Fitting a minibinder to a mixed surface on a spotted fever group NTPase

A surface that mixes hydrocarbon with charge poses a double problem. A binder must cover the nonpolar side chains, yet any charged group it takes out of water needs a new partner. The target here, an NTPase from the spotted fever group (possibly a single domain of it), presents such a surface, with leucines and isoleucines lying among lysines, arginines and aspartates on several helices and neighboring strands. All the structures and binding outcomes that follow come from computation rather than measurement.

Target sequence: MIVHNEILQQIEETLNEKRFVTVSAFAGAGKTTLAIKYGDRQTQAKKKIVRFINTDSADKVLEAYRQLAKEFTIYVIDEKEENIIRLVHERIANLNSAILFIFDNVEDHKYIEPYLNSIINILNDKVQVIITTKNNNLSDDIENIILESFSKKEAILYLKKSLKNRLTRKILINY

Starting binder sequence: GEERARAIVEAAATFDREDRLDLFLLAYFLPEEGEDPELLRVVVRFLRETSGSLFSTVASFAASSDNPLLKEFVQ

The binder has 75 residues and meets the target mainly through helices 1, 2 and 4. Each variant carries one or more swaps in the binder and is compared with the parent, the best design up to that point.

L25->R sends predicted affinity far down. In the parent, L25 on helix 2 rests against the target's T33, K37 and L159. The variant has no reliable modelled pose, so the arginine's contacts are unknown. A reasonable inference is that a long, positively charged side chain fits poorly between a leucine and a lysine of like charge. The leucine stays.

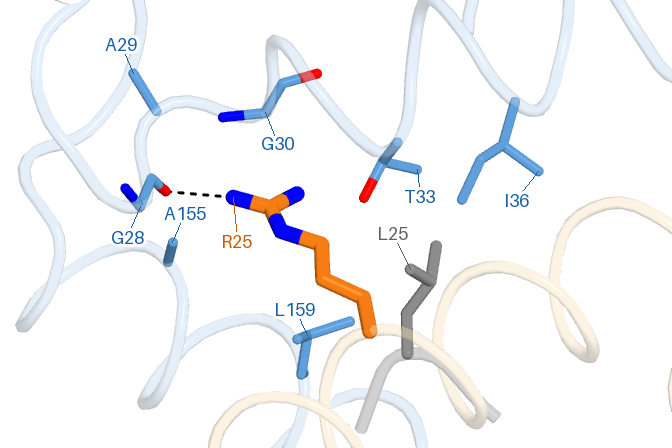
L25->R near target T33, I36 and L159, with the old side chain in gray, the new one in orange and target residues in blue. Each close-up shows one of several predicted models, with close polar atoms joined by dashes; a bond that most other predictions lack is treated as absent in the text.

I8->R, set against the parent, is predicted to bind worse. I8 on helix 1 lies against the target's L167, I171 and Y175, a largely nonpolar patch. Again the placement of the variant is uncertain. Arginine probably pays for leaving water without finding an acidic partner there.

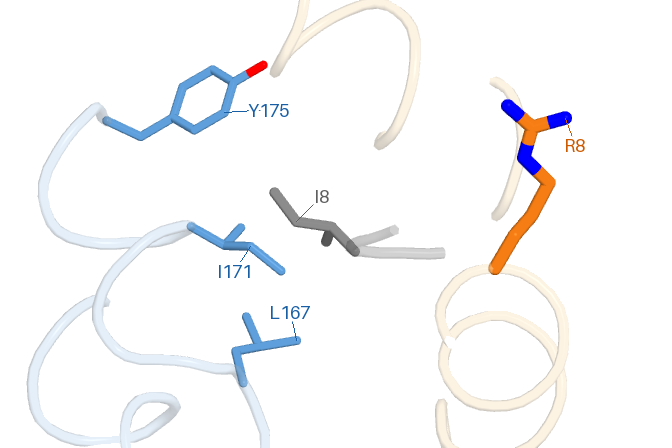
I8->R laid onto the parent's pose, with target L167, I171 and Y175.

R17->H + L25->I + F61->W is expected to make the binder inferior to the parent. Before the swaps, R17 on helix 2 forms a salt bridge with target D40 and touches Q44, L25 lies against target T33, K37 and L159, and F61 on helix 4 sits against target T32, I36 and F52. The swaps respectively shorten a polar side chain, move a branch toward the backbone and enlarge a ring. With no dependable pose and all three made together, none can be singled out as the cause.

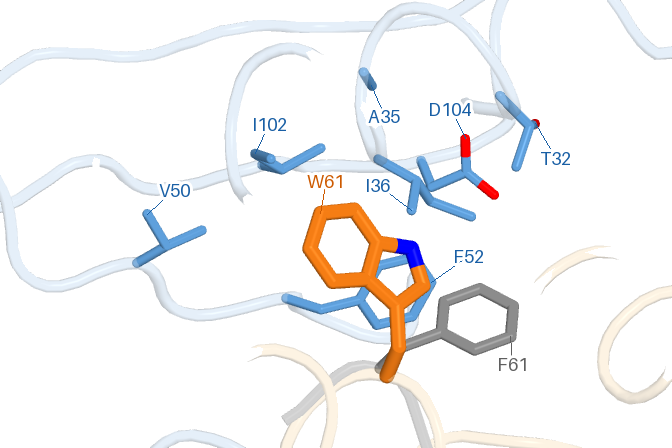
F61->W among target T32, I36, V50 and F52.

Benchmarked against the parent, the D19->G variant ranks far lower for predicted binding. D19, early in helix 2, forms a salt bridge with the target's R166. Glycine cannot make that ion pair and also tends to loosen helices. Either effect could explain the loss, and the model gives no clear arrangement that would separate them.

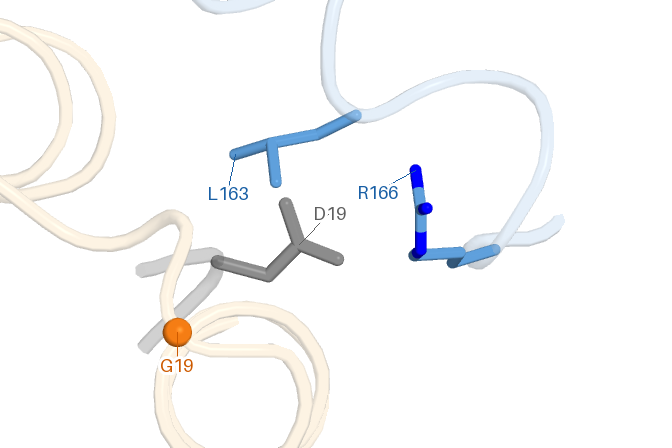
D19->G laid onto the parent's pose, with target L163 and R166.

With L30->K, computed affinity falls steeply. L30, farther along helix 2, contacts target I156 and Y175. Lysine keeps a hydrocarbon stem but ends in a charge that neither neighbor can neutralize. That mismatch is the likely cost, although the variant cannot be placed with confidence.

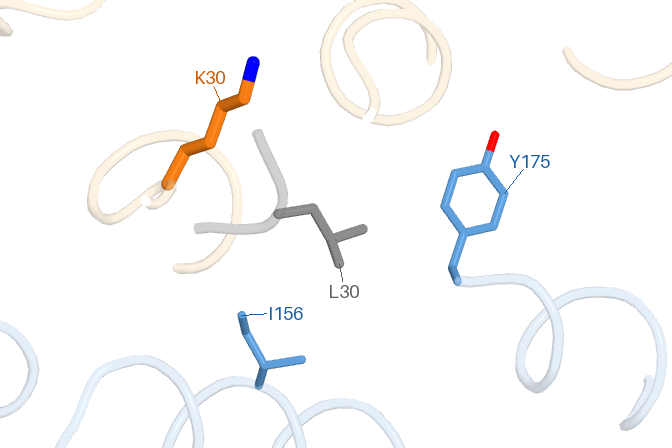
L30->K laid onto the parent's pose, with target I156 and Y175.

T14->S comes out better than the parent in the prediction. Neither threonine nor serine at this helix 1 position holds a steady contact with the target, and the chemical difference is just a methyl group. Elsewhere, binder D22 gains a hydrogen bond to target S162. A small shift in seating may be responsible, but the contacts at position 14 do not explain the gain. This variant becomes the parent.

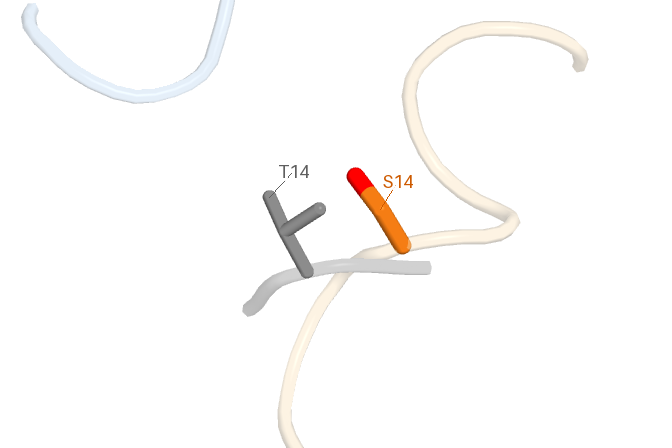
T14->S, with no target residue near enough to be drawn.

R4->H + F61->L + D66->E should, by the calculation, leave the binder far inferior to the new parent. R4 on helix 1 had hydrogen-bonded to the backbone of target N174, F61 had covered target T32, I36 and F52, and D66, in a loop, had lain near the like-charged target D56. Histidine has less reach than arginine, leucine offers less surface than phenylalanine, and glutamate keeps the negative charge. Any of these could matter, and no trustworthy pose emerges to tell them apart.

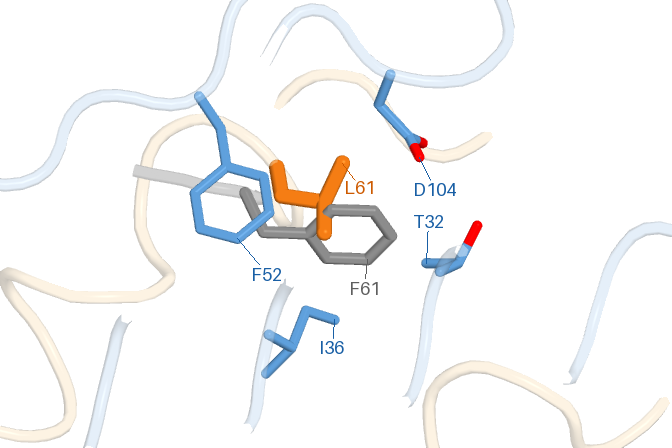
F61->L with target T32, I36, F52 and D104.

Measured by predicted binding, D19->E + F29->Y + S60->D ranks below the parent. E19 keeps the salt bridge to target R166 but gives up the aspartate's packing against it and L163. On helix 2, F29 had contacted target A29, A155, I156 and L159. The tyrosine trades A155 and L159 for K152 and adds hydrogen bonds to T33 and the backbone of target A29. On helix 4, D60 retains the serine's hydrogen bond to the target F52 backbone and leans against R51 and F52.

Other polar contacts appear, including a salt bridge from binder E18 to target R41, while binder R4, I8 and L25 each lose some packing. The new bonds apparently fail to repay what is lost, perhaps because polar groups already bond well to water. The responsibility of each swap remains open.

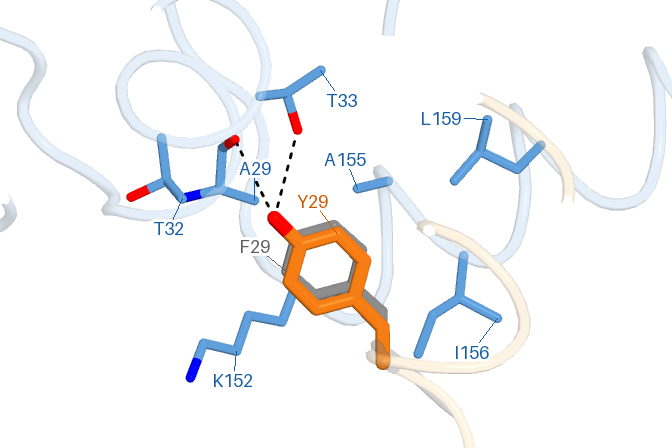
F29->Y with target A29, T33, K152, I156 and L159.

L26->V moves predicted affinity down. L26, in the middle of helix 2, reaches target I156, L159 and K160, whereas the shorter valine reaches only L159. Binder E18 and T57 gain polar contacts with target R41 and D40, evidently without compensating. This single swap suggests that being nonpolar is not enough here, and that leucine's length matters too.

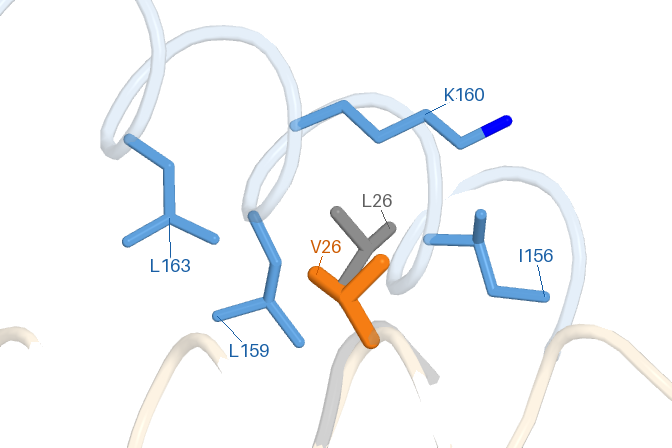
L26->V with target I156, L159, K160 and L163.

I8->L + F15->Q + F29->R, compared with the parent, is computed to bind far worse. L8 keeps the isoleucine's contact with target I171 but loses Y175. F15, in the loop before helix 2, had lain against target R166 and L167, which glutamine only grazes. R29 likewise only brushes the surface around target A29, A155 and I156 that the phenylalanine had covered. Packing thins at every swapped position, which plausibly explains the result without showing which loss matters most.

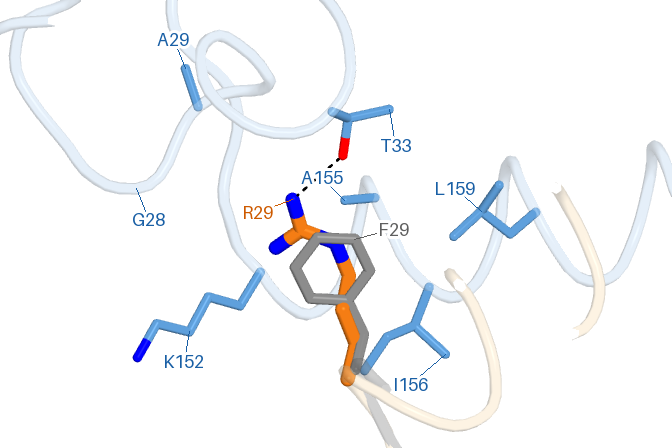
F29->R with target A29, T33, K152, A155 and I156.

For binding the target, R17->K + L25->V + S64->H is expected to be far inferior to the parent. There, R17 pairs with target D40, L25 contacts target I36, K37 and L159, and S64 on helix 4 nestles against target F52 while making a backbone hydrogen bond to N54. Lysine keeps the charge, valine shortens the reach, and histidine adds bulk close to the target's backbone. A gap at 25 or crowding at 64 is conceivable, but the binding geometry is unresolved and no swap is isolated.

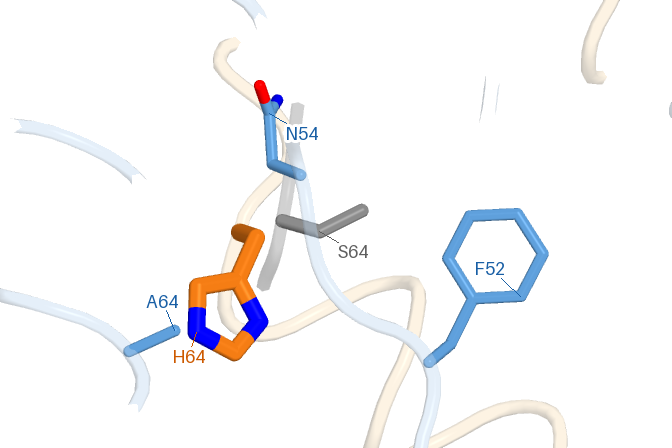
S64->H with target F52 and N54.

Ranked against the parent, the F29->W variant stands about level in predicted binding. Tryptophan keeps contact with target A29 and I156, exchanges A155 and L159 for K152, and hydrogen-bonds to T33. Elsewhere, binder I8 picks up target L167, and binder D66 pairs with target K60. Gains and losses seem to cancel, so a larger ring is tolerated without evident benefit. The parent keeps F29.

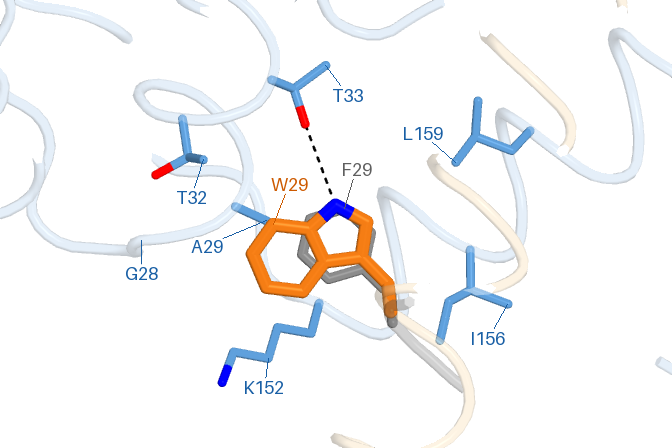
F29->W with target A29, T33, K152, I156 and L159.

G1->L lowers the computed affinity. The binder's first residue makes only glancing contact with target Y175, whether it is glycine or leucine, so the added hydrocarbon finds little to cover. Binder D19 also loses its contact with target L163, but the contacts offer no clear link between that change and the swap.

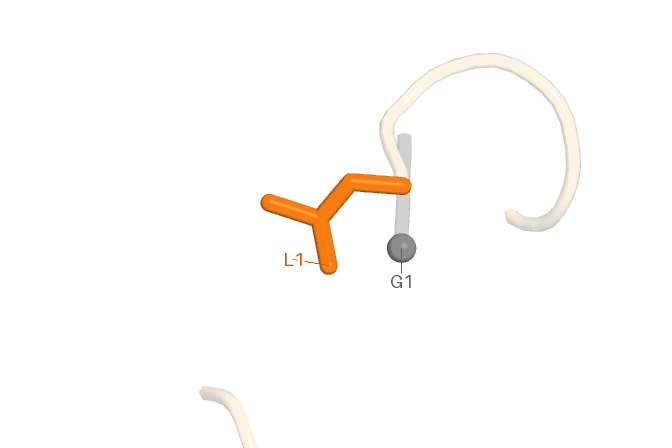
G1->L with the old binder laid onto the new pose and no target residue near enough to be drawn.

R17->H, on its own, is predicted to bind better than the parent. Arginine had formed a salt bridge with target D40 and touched Q44. Histidine packs against both and hydrogen-bonds to both. Binder L54 also gains a backbone hydrogen bond to target Q44, while binder R4 and L39 lose packing against target N174 and Y175. The compact ring may fit this polar site more closely than the long, flexible arginine.

The same swap appeared earlier with L25->I + F61->W. That setback now seems more likely to have come from its companions, although the parent also differed at position 14. H17 is carried forward alongside S14.

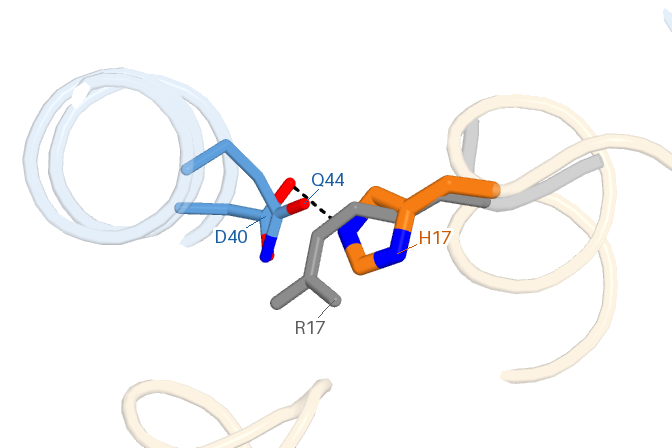
R17->H with target D40 and Q44.

A63->Q is expected to leave the binder on a par with the parent. The alanine on helix 4 has no lasting contact with the target, and glutamine merely skims target Q67. The position probably faces mostly water, where either side chain is acceptable. The alanine is retained.

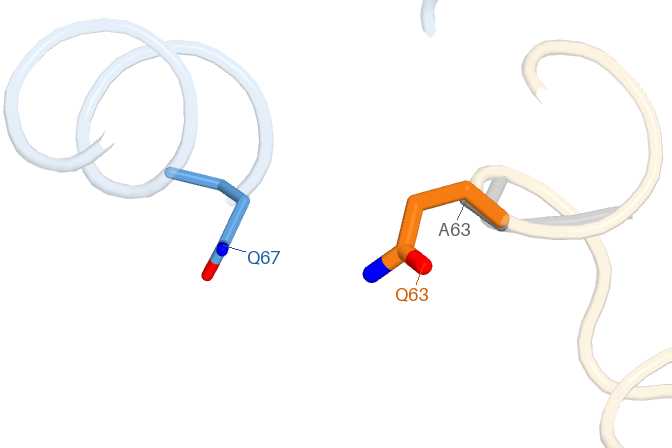
A63->Q with target Q67.

Benchmarked against the parent, the A7->Y + F29->A + P31->E variant ranks higher for predicted binding. Y7 on helix 1 contacts target I171, as alanine did, but has more surface to offer. At binder position 29, alanine keeps target I156 and gives up the ring's contacts with target A29 and K152. Neither proline nor glutamate at 31 engages the target steadily, though removing a proline may make helix 2 more regular.

Binder L26 now also reaches target L163, and binder Y28 meets target T32, while binder S60 loses its hydrogen bond to the target V50 backbone. Helix 2 may have settled into a better fit, but the credit belongs to the swaps as a group, and all three are kept.

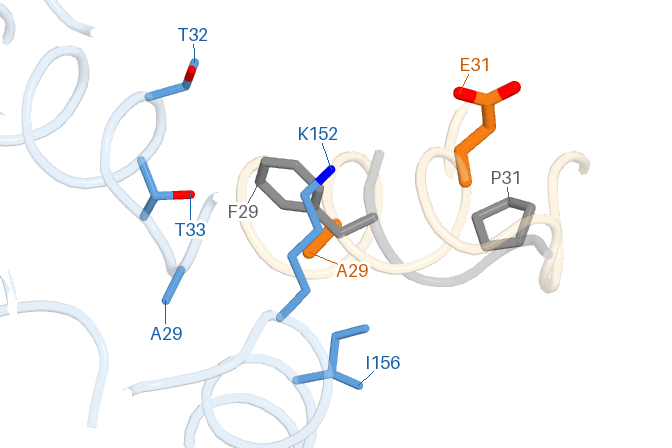
F29->A + P31->E with target A29, T32, T33, K152 and I156.

This last variant is the best overall. It carries A7->Y + T14->S + R17->H + F29->A + P31->E, has a confidently modelled interface, and is predicted to bind far better than the starting design.

Final binder sequence: GEERARYIVEAAASFDHEDRLDLFLLAYALEEEGEDPELLRVVVRFLRETSGSLFSTVASFAASSDNPLLKEFVQ

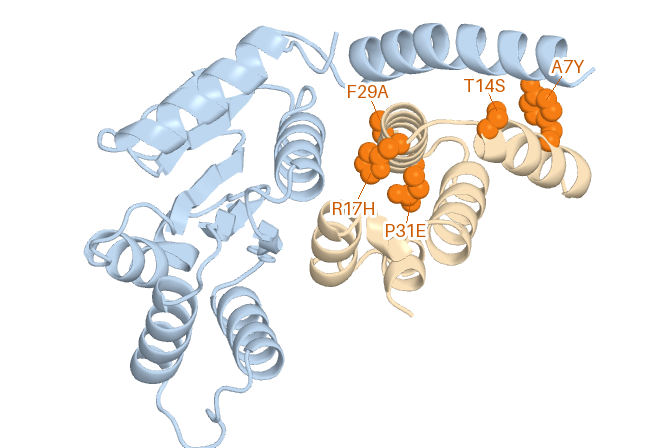
The final complex, with the target in pale blue, the binder in pale orange and the side chains that differ from the start as orange spheres.

The predictions favor a binder whose helix 2 presents a nonpolar face, with leucines at 25, 26 and 30. In the final model, L25 covers target T33 and I36, while L26 and L30 share the target helix bearing I156, L159 and L163. On the flanks, binder F15 lies on target R166 and L167, Y7 on I171, and F61 on T32, I36 and F52, although these positions were only varied in combination. Position 29 appears more permissive, since tryptophan is tolerated and the best design has alanine.

Around this core, the predictions favor polar groups with matching partners: histidine at 17 for target D40 and Q44, and an acid at 19 for target R166. Binder D22 and E32 pair with target K37 and K152, and the small T57, S60 and S64 hydrogen-bond to the target's backbone, though none of these was tested alone. The changes to avoid, by the same predictions, are positive charge at 8, 25 or 30, valine at 26, glycine at 19 and leucine at the first position.